The target was a bacterial protein annotated as a transcription regulator with a PadR N-terminal domain, and the binder was a nanobody of 122 residues.

Target sequence: MDLLTRMEELLLLSVWRLQEDAYGLEIRQHLSELLGKDFSVGSVYVPLKRLKKRGYLTTWDSDPTDERGGRSKRFFKLTSKGVNALQQVKTVQEQTWSDLPDLGLEWYPSKATLT

Starting nanobody: QVQLQESGGGLVQAGGSLRLSCAVSGSISNINATGWYRQAPGKQREFVASIYTNGVTQYRDSVKGRFTISRDNAKNTVYLQMNSLKPEDTAVYYCNAHVPTDPDGTDSKNYWGQGTQVTVSS

This is the structural model for those sequences.
Amino acid sequence: MDLLTRMEELLLLSVWRLQEDAYGLEIRQHLSELLGKDFSVGSVYVPLKRLKKRGYLTTWDSDPTDERGGRSKRFFKLTSKGVNALQQVKTVQEQTWSDLPDLGLEWYPSKATLT
Amino acid sequence: QVQLQESGGGLVQAGGSLRLSCAVSGSISNINATGWYRQAPGKQREFVASIYTNGVTQYRDSVKGRFTISRDNAKNTVYLQMNSLKPEDTAVYYCNAHVPTDPDGTDSKNYWGQGTQVTVSS
């Protein structure tokens, strides 16, 4: 089992969630909204290409349309390996949080003190 | 190289059920996922459901709990059981096969059937 970085997990989840809309600009937009920061095209596309090379993602190019500026878009879809990896991520995450000791963070709800 | 033939569409009253079938033939040994999309008049084609070779399924939120995708590997046929149909489910339903084009599976192609009309009357 290969470990995924947090960014790689989020990218796979973004592609899974976006379904028929999973192309570069939409993936970048979704990730930026999720994390509250702007990503450059390269900072998203580089790890997407690595995930593709590692067999977690596959791509195809669509036909050009006027709606998309008349150029092909590159769409991403999870492979079976990618889907299996997401299932493992979910299982590990649920196990990790299910028995977590109280850290005292509930006194003031703050996201800045967590991982 | 992959051929898809849909059947099972038709006219049904709201609250009714239909089962769509998609017979898959040709070079089918490497299909990544098979599924259903739909397109209503004046709208873009949208995802409905898919099933991966490992059995994992995905559904559009608006159909989850009402539609069930399944596969009969012996017949190379994928089914979409549609229950509790609503007028907003009215569309042409297309079978889709997502197939790798290279040995490493990093590039792919989508194959589409001709579509079958589903009409849900109120």

The site on the target combined strand residues (Leu57 to Trp60, Lys77 and Leu78), helical residues (Trp16, Lys52, Ser80, Val83, Asn84 and Gln87) and loop residues (Gln19, Glu20 and Thr79). Numbering is sequential along each chain and follows no antibody scheme.

Nothing was measured in a laboratory: every structure and outcome was computed. Each mutant was made from the running best, initially the starting nanobody, and compared with it.

## Mutant 1: Asn110→His

Asn110, in the binder's CDR3, only grazed the target's Trp60. With histidine there, the design ranked worse and was set aside. The new ring lay against Trp60, but the binder's His98 lost its own contact with that residue, Tyr52 left target Leu78, and Arg60 lost its salt bridge to target Glu20. These losses may have outweighed the gain.

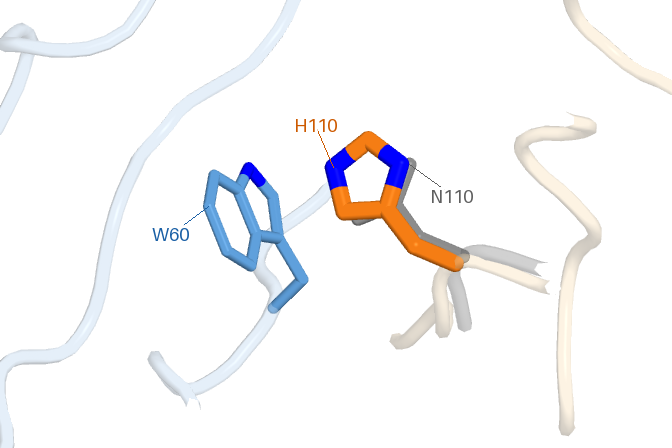
Asn110→His beside target Trp60, with the old side chain gray, the new one orange and target residues blue, as in all the close-ups. Throughout, dashed lines are the polar contacts of just the one model drawn; a bond that most other predictions lack is treated as absent in the text.

## Mutant 2: Tyr59→Leu/Gly105→Glu

Tyr59 in CDR2 brushed the target's Gln19, and the backbone of Gly105 in CDR3 hydrogen-bonded to target Thr58. The pair was predicted to destabilize the complex. Leu59 made a backbone hydrogen bond to Gln19, whereas Glu105 found no lasting partner. Losing the bond to Thr58 was a plausible cause, though the two effects could not be separated.

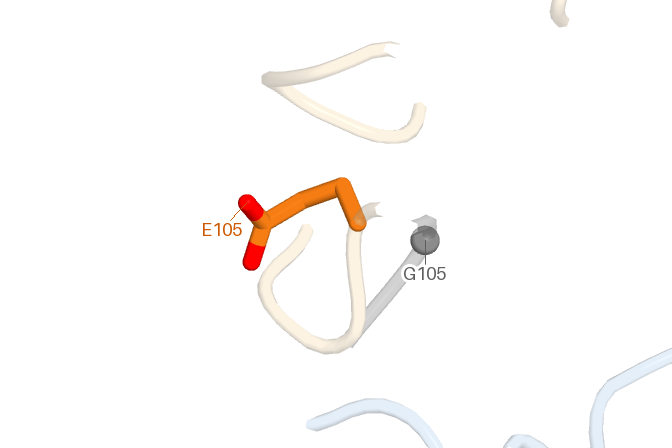
Gly105→Glu, with no target residue near enough to be drawn.

## Mutant 3: Asp107→His

Asp107 in CDR3 formed a salt bridge with the target's Lys52 and a hydrogen bond to its Thr59. The histidine mutant ranked about the same and was not adopted. His107 rested against Lys52 and hydrogen-bonded to it, which suggested that a negative charge was dispensable here.

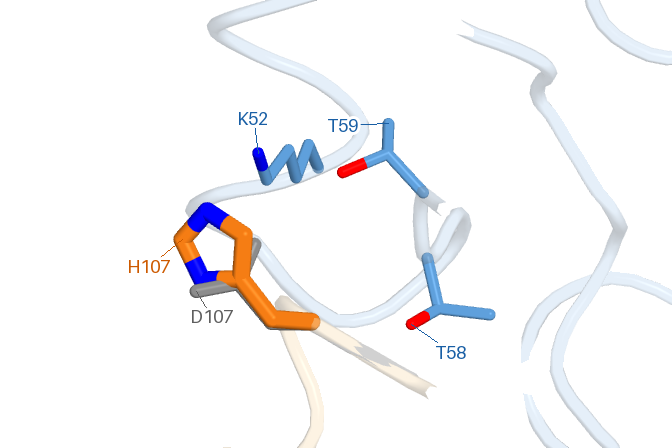
Asp107→His with target Lys52, Thr58 and Thr59.

## Mutant 4: Ala33→Thr/Asp107→Gln

Ala33 in CDR1 scarcely reached the target's Lys77, while Asp107 engaged target Lys52 and Thr59. This mutant was a better predicted binder and became the running best. Thr33 packed against Lys77, Gln107 kept the bond to Thr59 without the salt bridge, and the binder's Tyr52 gained contact with target Ser80. The larger threonine may have filled a gap beside the lysine, but neither substitution was tested alone.

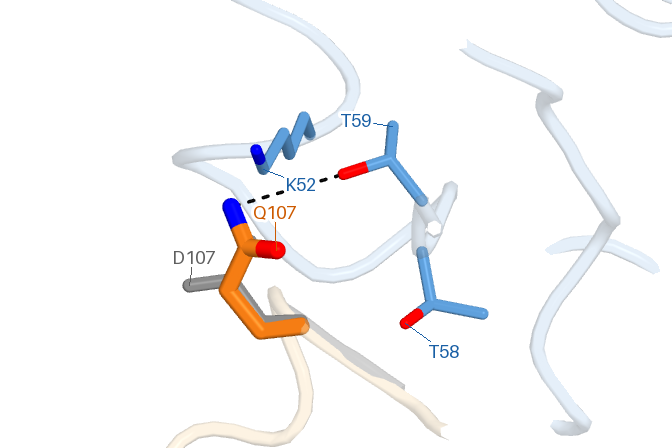
Asp107→Gln with target Lys52, Thr58 and Thr59.

## Mutant 5: Val56→Tyr

Val56 in CDR2 made a nonpolar contact with the target's Val83. Tyrosine left the nanobody less likely to bind, by the model. The ring reached both Val83 and Gln87, but the binder's nearby Asn54 traded its hydrogen bond with target Asn84 for contacts with Ser80. The extra bulk probably displaced a well-placed polar neighbor.

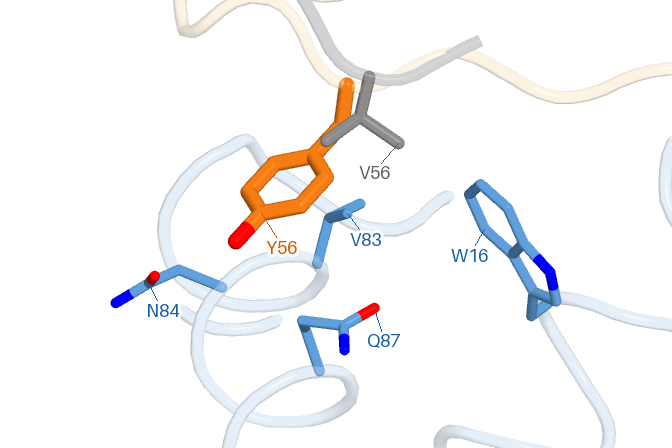
Val56→Tyr with target Trp16, Val83, Asn84 and Gln87.

## Mutant 6: His98→Tyr/Thr106→Lys

In CDR3, His98 lay against the target's Trp60 and Lys77. Thr106 touched target Lys52 and bonded through its backbone to Thr58 and Thr59. The mutant ranked far worse, and the binder shifted position. Tyr98 now met Thr58 and Thr79, while Lys106 lost the backbone bonds and only skimmed target Lys53. Crowding at 98 or a positive charge near two target lysines could each have been responsible.

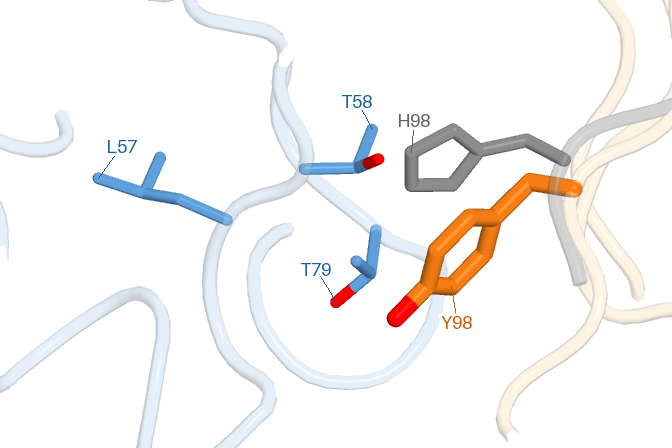
His98→Tyr with target Leu57, Thr58 and Thr79, the old binder overlaid on the new pose.

## Mutant 7: Gly105→Leu

The binder's Gly105 contributed a backbone hydrogen bond to target Thr58. Leucine alone was predicted to destabilize the complex severely, and no reliable binding geometry emerged. Glycine takes little room and allows backbone angles that other residues resist, and the loop may have needed either property to approach the target strand.

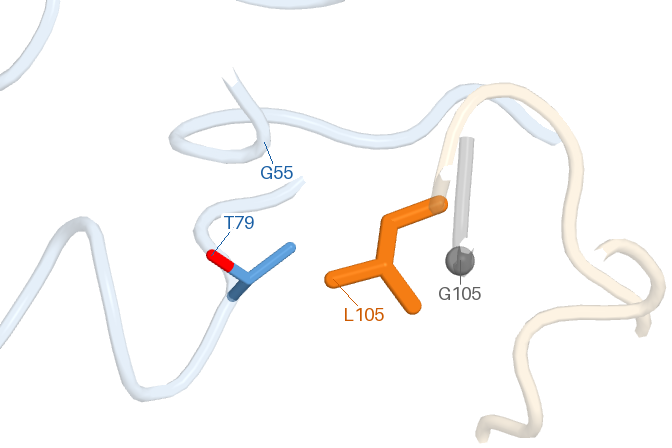
Gly105→Leu with target Gly55 and Thr79.

## Mutant 8: Thr33→Ser/Gly105→Asp

The binder's Thr33 rested on target Lys77, and Gly105 bonded to target Thr58. The result was a much poorer predicted binder. Ser33, lacking a methyl group, hardly reached Lys77, and Asp105 met target Thr79 in place of the bond to Thr58. The binder's Tyr52 also lost packing against Leu78 and Ser80. A need for glycine at 105 would explain this, although the serine may have contributed.

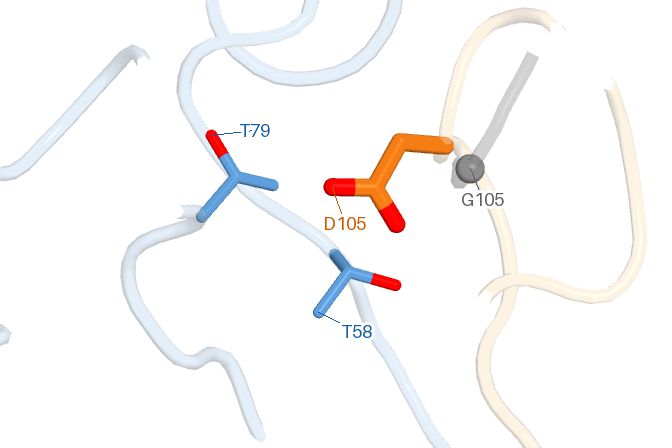
Gly105→Asp with target Thr58 and Thr79.

## Mutant 9: Tyr52→Lys/Gly105→Tyr

Tyr52 in CDR2 nestled among the target's Trp16, Leu78, Thr79, Ser80 and Val83 and hydrogen-bonded to the Leu78 backbone. Gly105 bonded to target Thr58. The mutant was far less likely to bind, by the model, which could not place it with confidence. Either a charge in a largely nonpolar patch or a ring in place of glycine might have been enough.

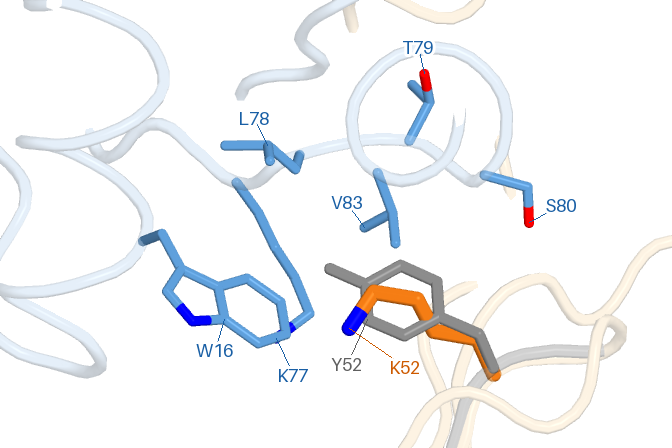
Tyr52→Lys with target Trp16, Lys77, Leu78, Thr79, Ser80 and Val83, the mutant overlaid on the earlier pose.

## Mutant 10: Gln107→Tyr

The binder's Gln107 hydrogen-bonded to target Thr59. Tyrosine left the ranking essentially unchanged, so glutamine stayed. The ring gave up that bond and lay against target Lys52, apparently an even exchange at a position that tolerated quite different side chains.

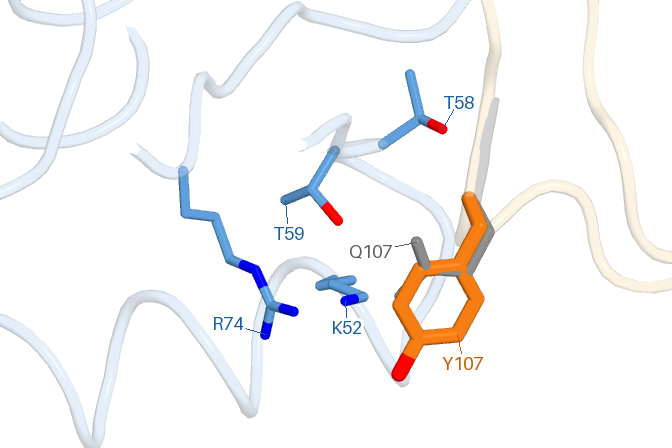
Gln107→Tyr with target Lys52, Thr58, Thr59 and Arg74.

## Mutant 11: Gln58→Pro/Ser108→Met

Gln58 in CDR2 packed against the target's Trp16 and Gln19 and hydrogen-bonded to the Trp16 backbone. Ser108 in CDR3 touched and hydrogen-bonded to target Thr58 and paired, backbone to backbone, with Thr59. The mutant ranked much worse. Pro58 retained only the Trp16 packing, and Met108 kept its packing and backbone pairing but lost the bond to Thr58. Removing two polar side chains, and putting proline into a strand, offered likely but inseparable explanations.

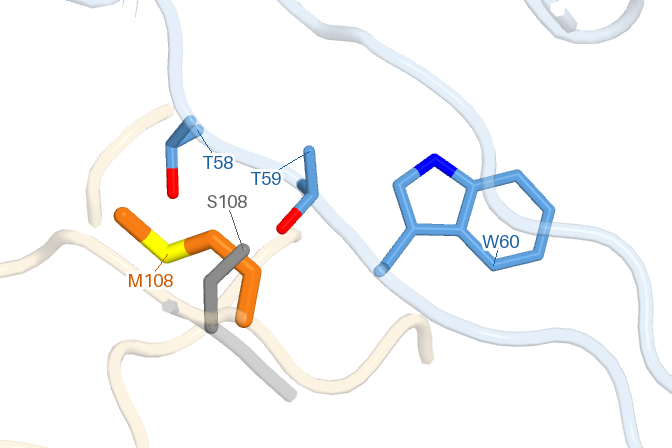
Ser108→Met with target Thr58, Thr59 and Trp60.

## Mutant 12: Asn110→His

The binder's Asn110 still only grazed target Trp60, now in a design carrying Thr33 and Gln107. This time histidine made no appreciable difference to predicted stability, and it was not kept. It again packed against Trp60, without the losses seen in mutant 1. Its cost seemed to depend on the surrounding sequence, but in neither setting did it help.

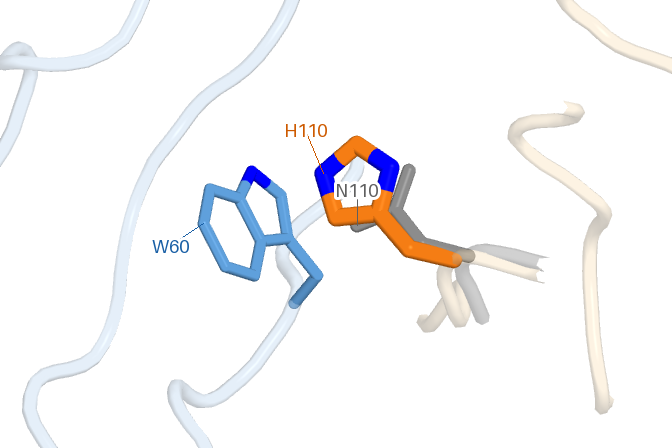
Asn110→His beside target Trp60.

## Mutant 13: Tyr59→Glu/Asn110→Ser

In the running best, the backbone of Tyr59 hydrogen-bonded to target Gln19, and Asn110 lay at the edge of target Trp60. The mutant was a poorer predicted binder. Glu59 lost that bond, Ser110 made no consistent contact, and the salt bridge from binder Arg60 to target Glu20 disappeared. A new negative charge next to the arginine may have disturbed it, though the serine's share was unknown.

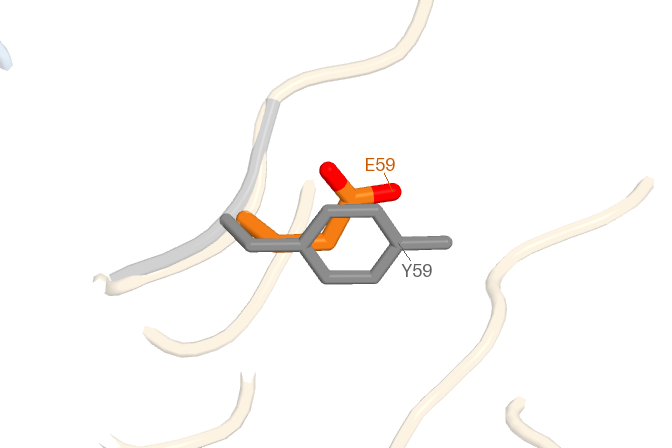
Tyr59→Glu, with no target residue near enough to be drawn.

## Mutant 14: Tyr52→Arg

The binder's Tyr52 spanned the patch from target Trp16 to Val83 and bonded to the Leu78 backbone. Arginine by itself was predicted to destabilize the complex greatly, leaving no dependable pose. Although large and able to donate hydrogen bonds, it probably could not replace a rigid, uncharged ring among nonpolar neighbors.

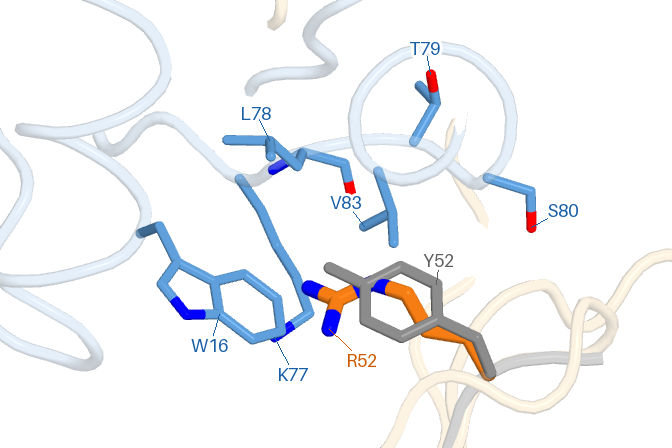
Tyr52→Arg with target Trp16, Lys77, Leu78, Thr79, Ser80 and Val83, the mutant overlaid on the earlier pose.

## Mutant 15: Asn54→Tyr/Gln58→Asp

In CDR2, Asn54 hydrogen-bonded to the target's Asn84, and Gln58 engaged target Trp16 and Gln19. The mutant ranked far worse, and its placement was too uncertain to yield contacts. Tyrosine may have been too bulky for the first role. Aspartate, shorter than glutamine and without a side-chain hydrogen bond donor, seemed ill suited to the second.

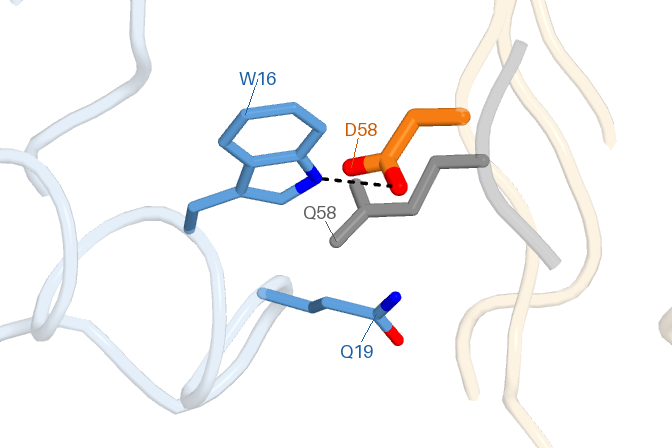
Gln58→Asp with target Trp16 and Gln19.

## Mutant 16: Tyr52→Leu/Thr106→Tyr

The binder's Tyr52 covered the patch around target Leu78, while Thr106 touched target Lys52 and bonded to Thr58 and Thr59. By the model, the mutant was much less likely to bind. Leu52 reached only Ser80 and Val83, and the binder's Gln58 lost its bond to Trp16. Tyr106 kept backbone bonds to the strand and added contacts with target Lys53. This pointed toward the loss of the ring and hydroxyl at 52, without clearing Tyr106.

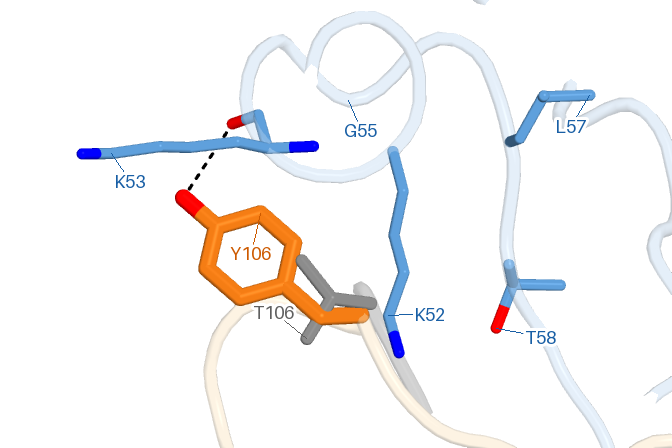
Thr106→Tyr with target Lys52, Lys53, Gly55, Leu57 and Thr58.

## Mutant 17: Thr57→Leu/Ser108→Asn

Thr57 in CDR2 had only marginal contact with target Trp16, whereas Ser108 was hydrogen-bonded to target Thr58 and Thr59. This was a far poorer predicted binder, with no trustworthy pose. As in mutant 11, a larger residue at 108 may have fitted badly against the strand, but an effect of Leu57 could not be excluded.

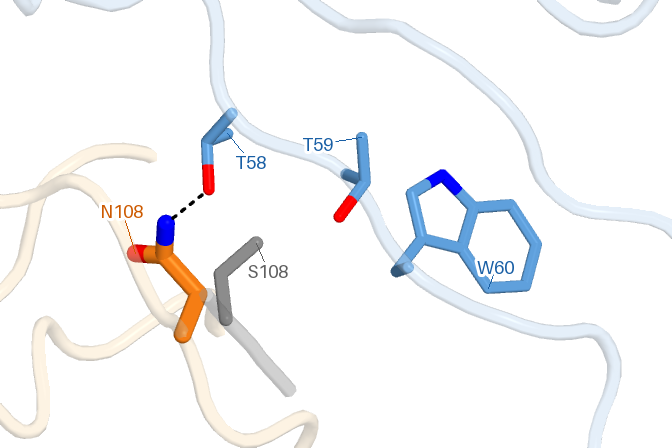
Ser108→Asn with target Thr58, Thr59 and Trp60.

## Mutant 18: His98→Asn

The binder's His98 packed against target Trp60 and Lys77. Asparagine was predicted to stabilize the complex, and this mutant became the running best. Asn98 kept only the Lys77 contact, while the binder's Asn110 settled against Trp60. A smaller polar side chain may have eased crowding, a reading consistent with the poor showing of the mutant that carried Tyr98.

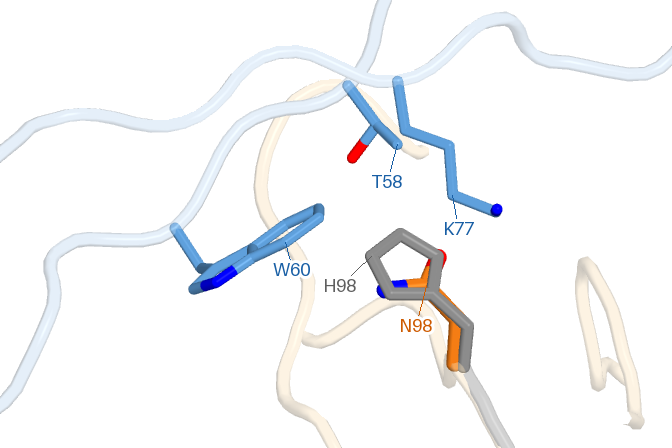
His98→Asn with target Thr58, Trp60 and Lys77.

## The resulting design

The overall best carried Ala33→Thr/His98→Asn/Asp107→Gln. It ranked far better than the starting nanobody, and its interface was predicted with confidence.

Final nanobody: QVQLQESGGGLVQAGGSLRLSCAVSGSISNINTTGWYRQAPGKQREFVASIYTNGVTQYRDSVKGRFTISRDNAKNTVYLQMNSLKPEDTAVYYCNANVPTDPDGTQSKNYWGQGTQVTVSS

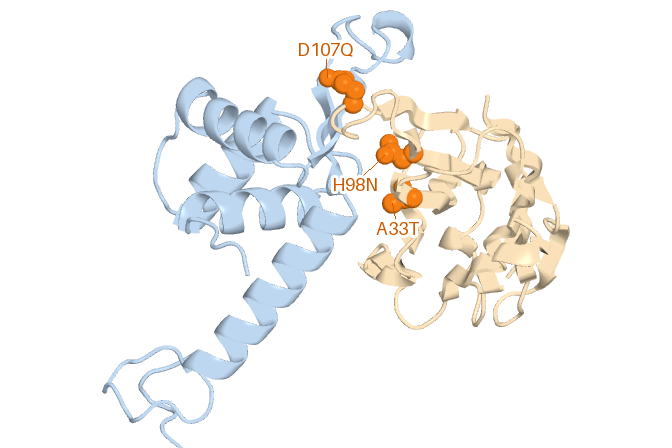
The final complex, with the target pale blue, the binder pale orange and the side chains that differ from the start as orange spheres.

## What the target asked of a binder

The predictions favored two anchors. One was the binder's Tyr52, whose ring covered the patch around target Trp16, Leu78 and Val83 and whose hydroxyl could bond to the backbone. The other was CDR3 residues 105 to 108, hydrogen-bonded along target Thr58 and Thr59. Glycine was preferred at 105, and probably threonine at 106 and serine at 108, although those two were changed only in pairs.

Around these anchors, the best design had a compact Val56 against target Val83, Asn54 and Gln58 bonding to target Asn84 and Trp16, and Arg60 paired with target Glu20. Beside target Lys77, the predictions favored a small polar residue at 98 and possibly threonine at 33. Position 107 was permissive and did not need its salt bridge.

The changes to avoid were replacing Tyr52, especially with a positive residue, adding a side chain at 105, and placing a bulky ring at 56 or perhaps 98. An added contact, as at 110 or 56, brought no predicted benefit by itself and often came at the expense of existing ones.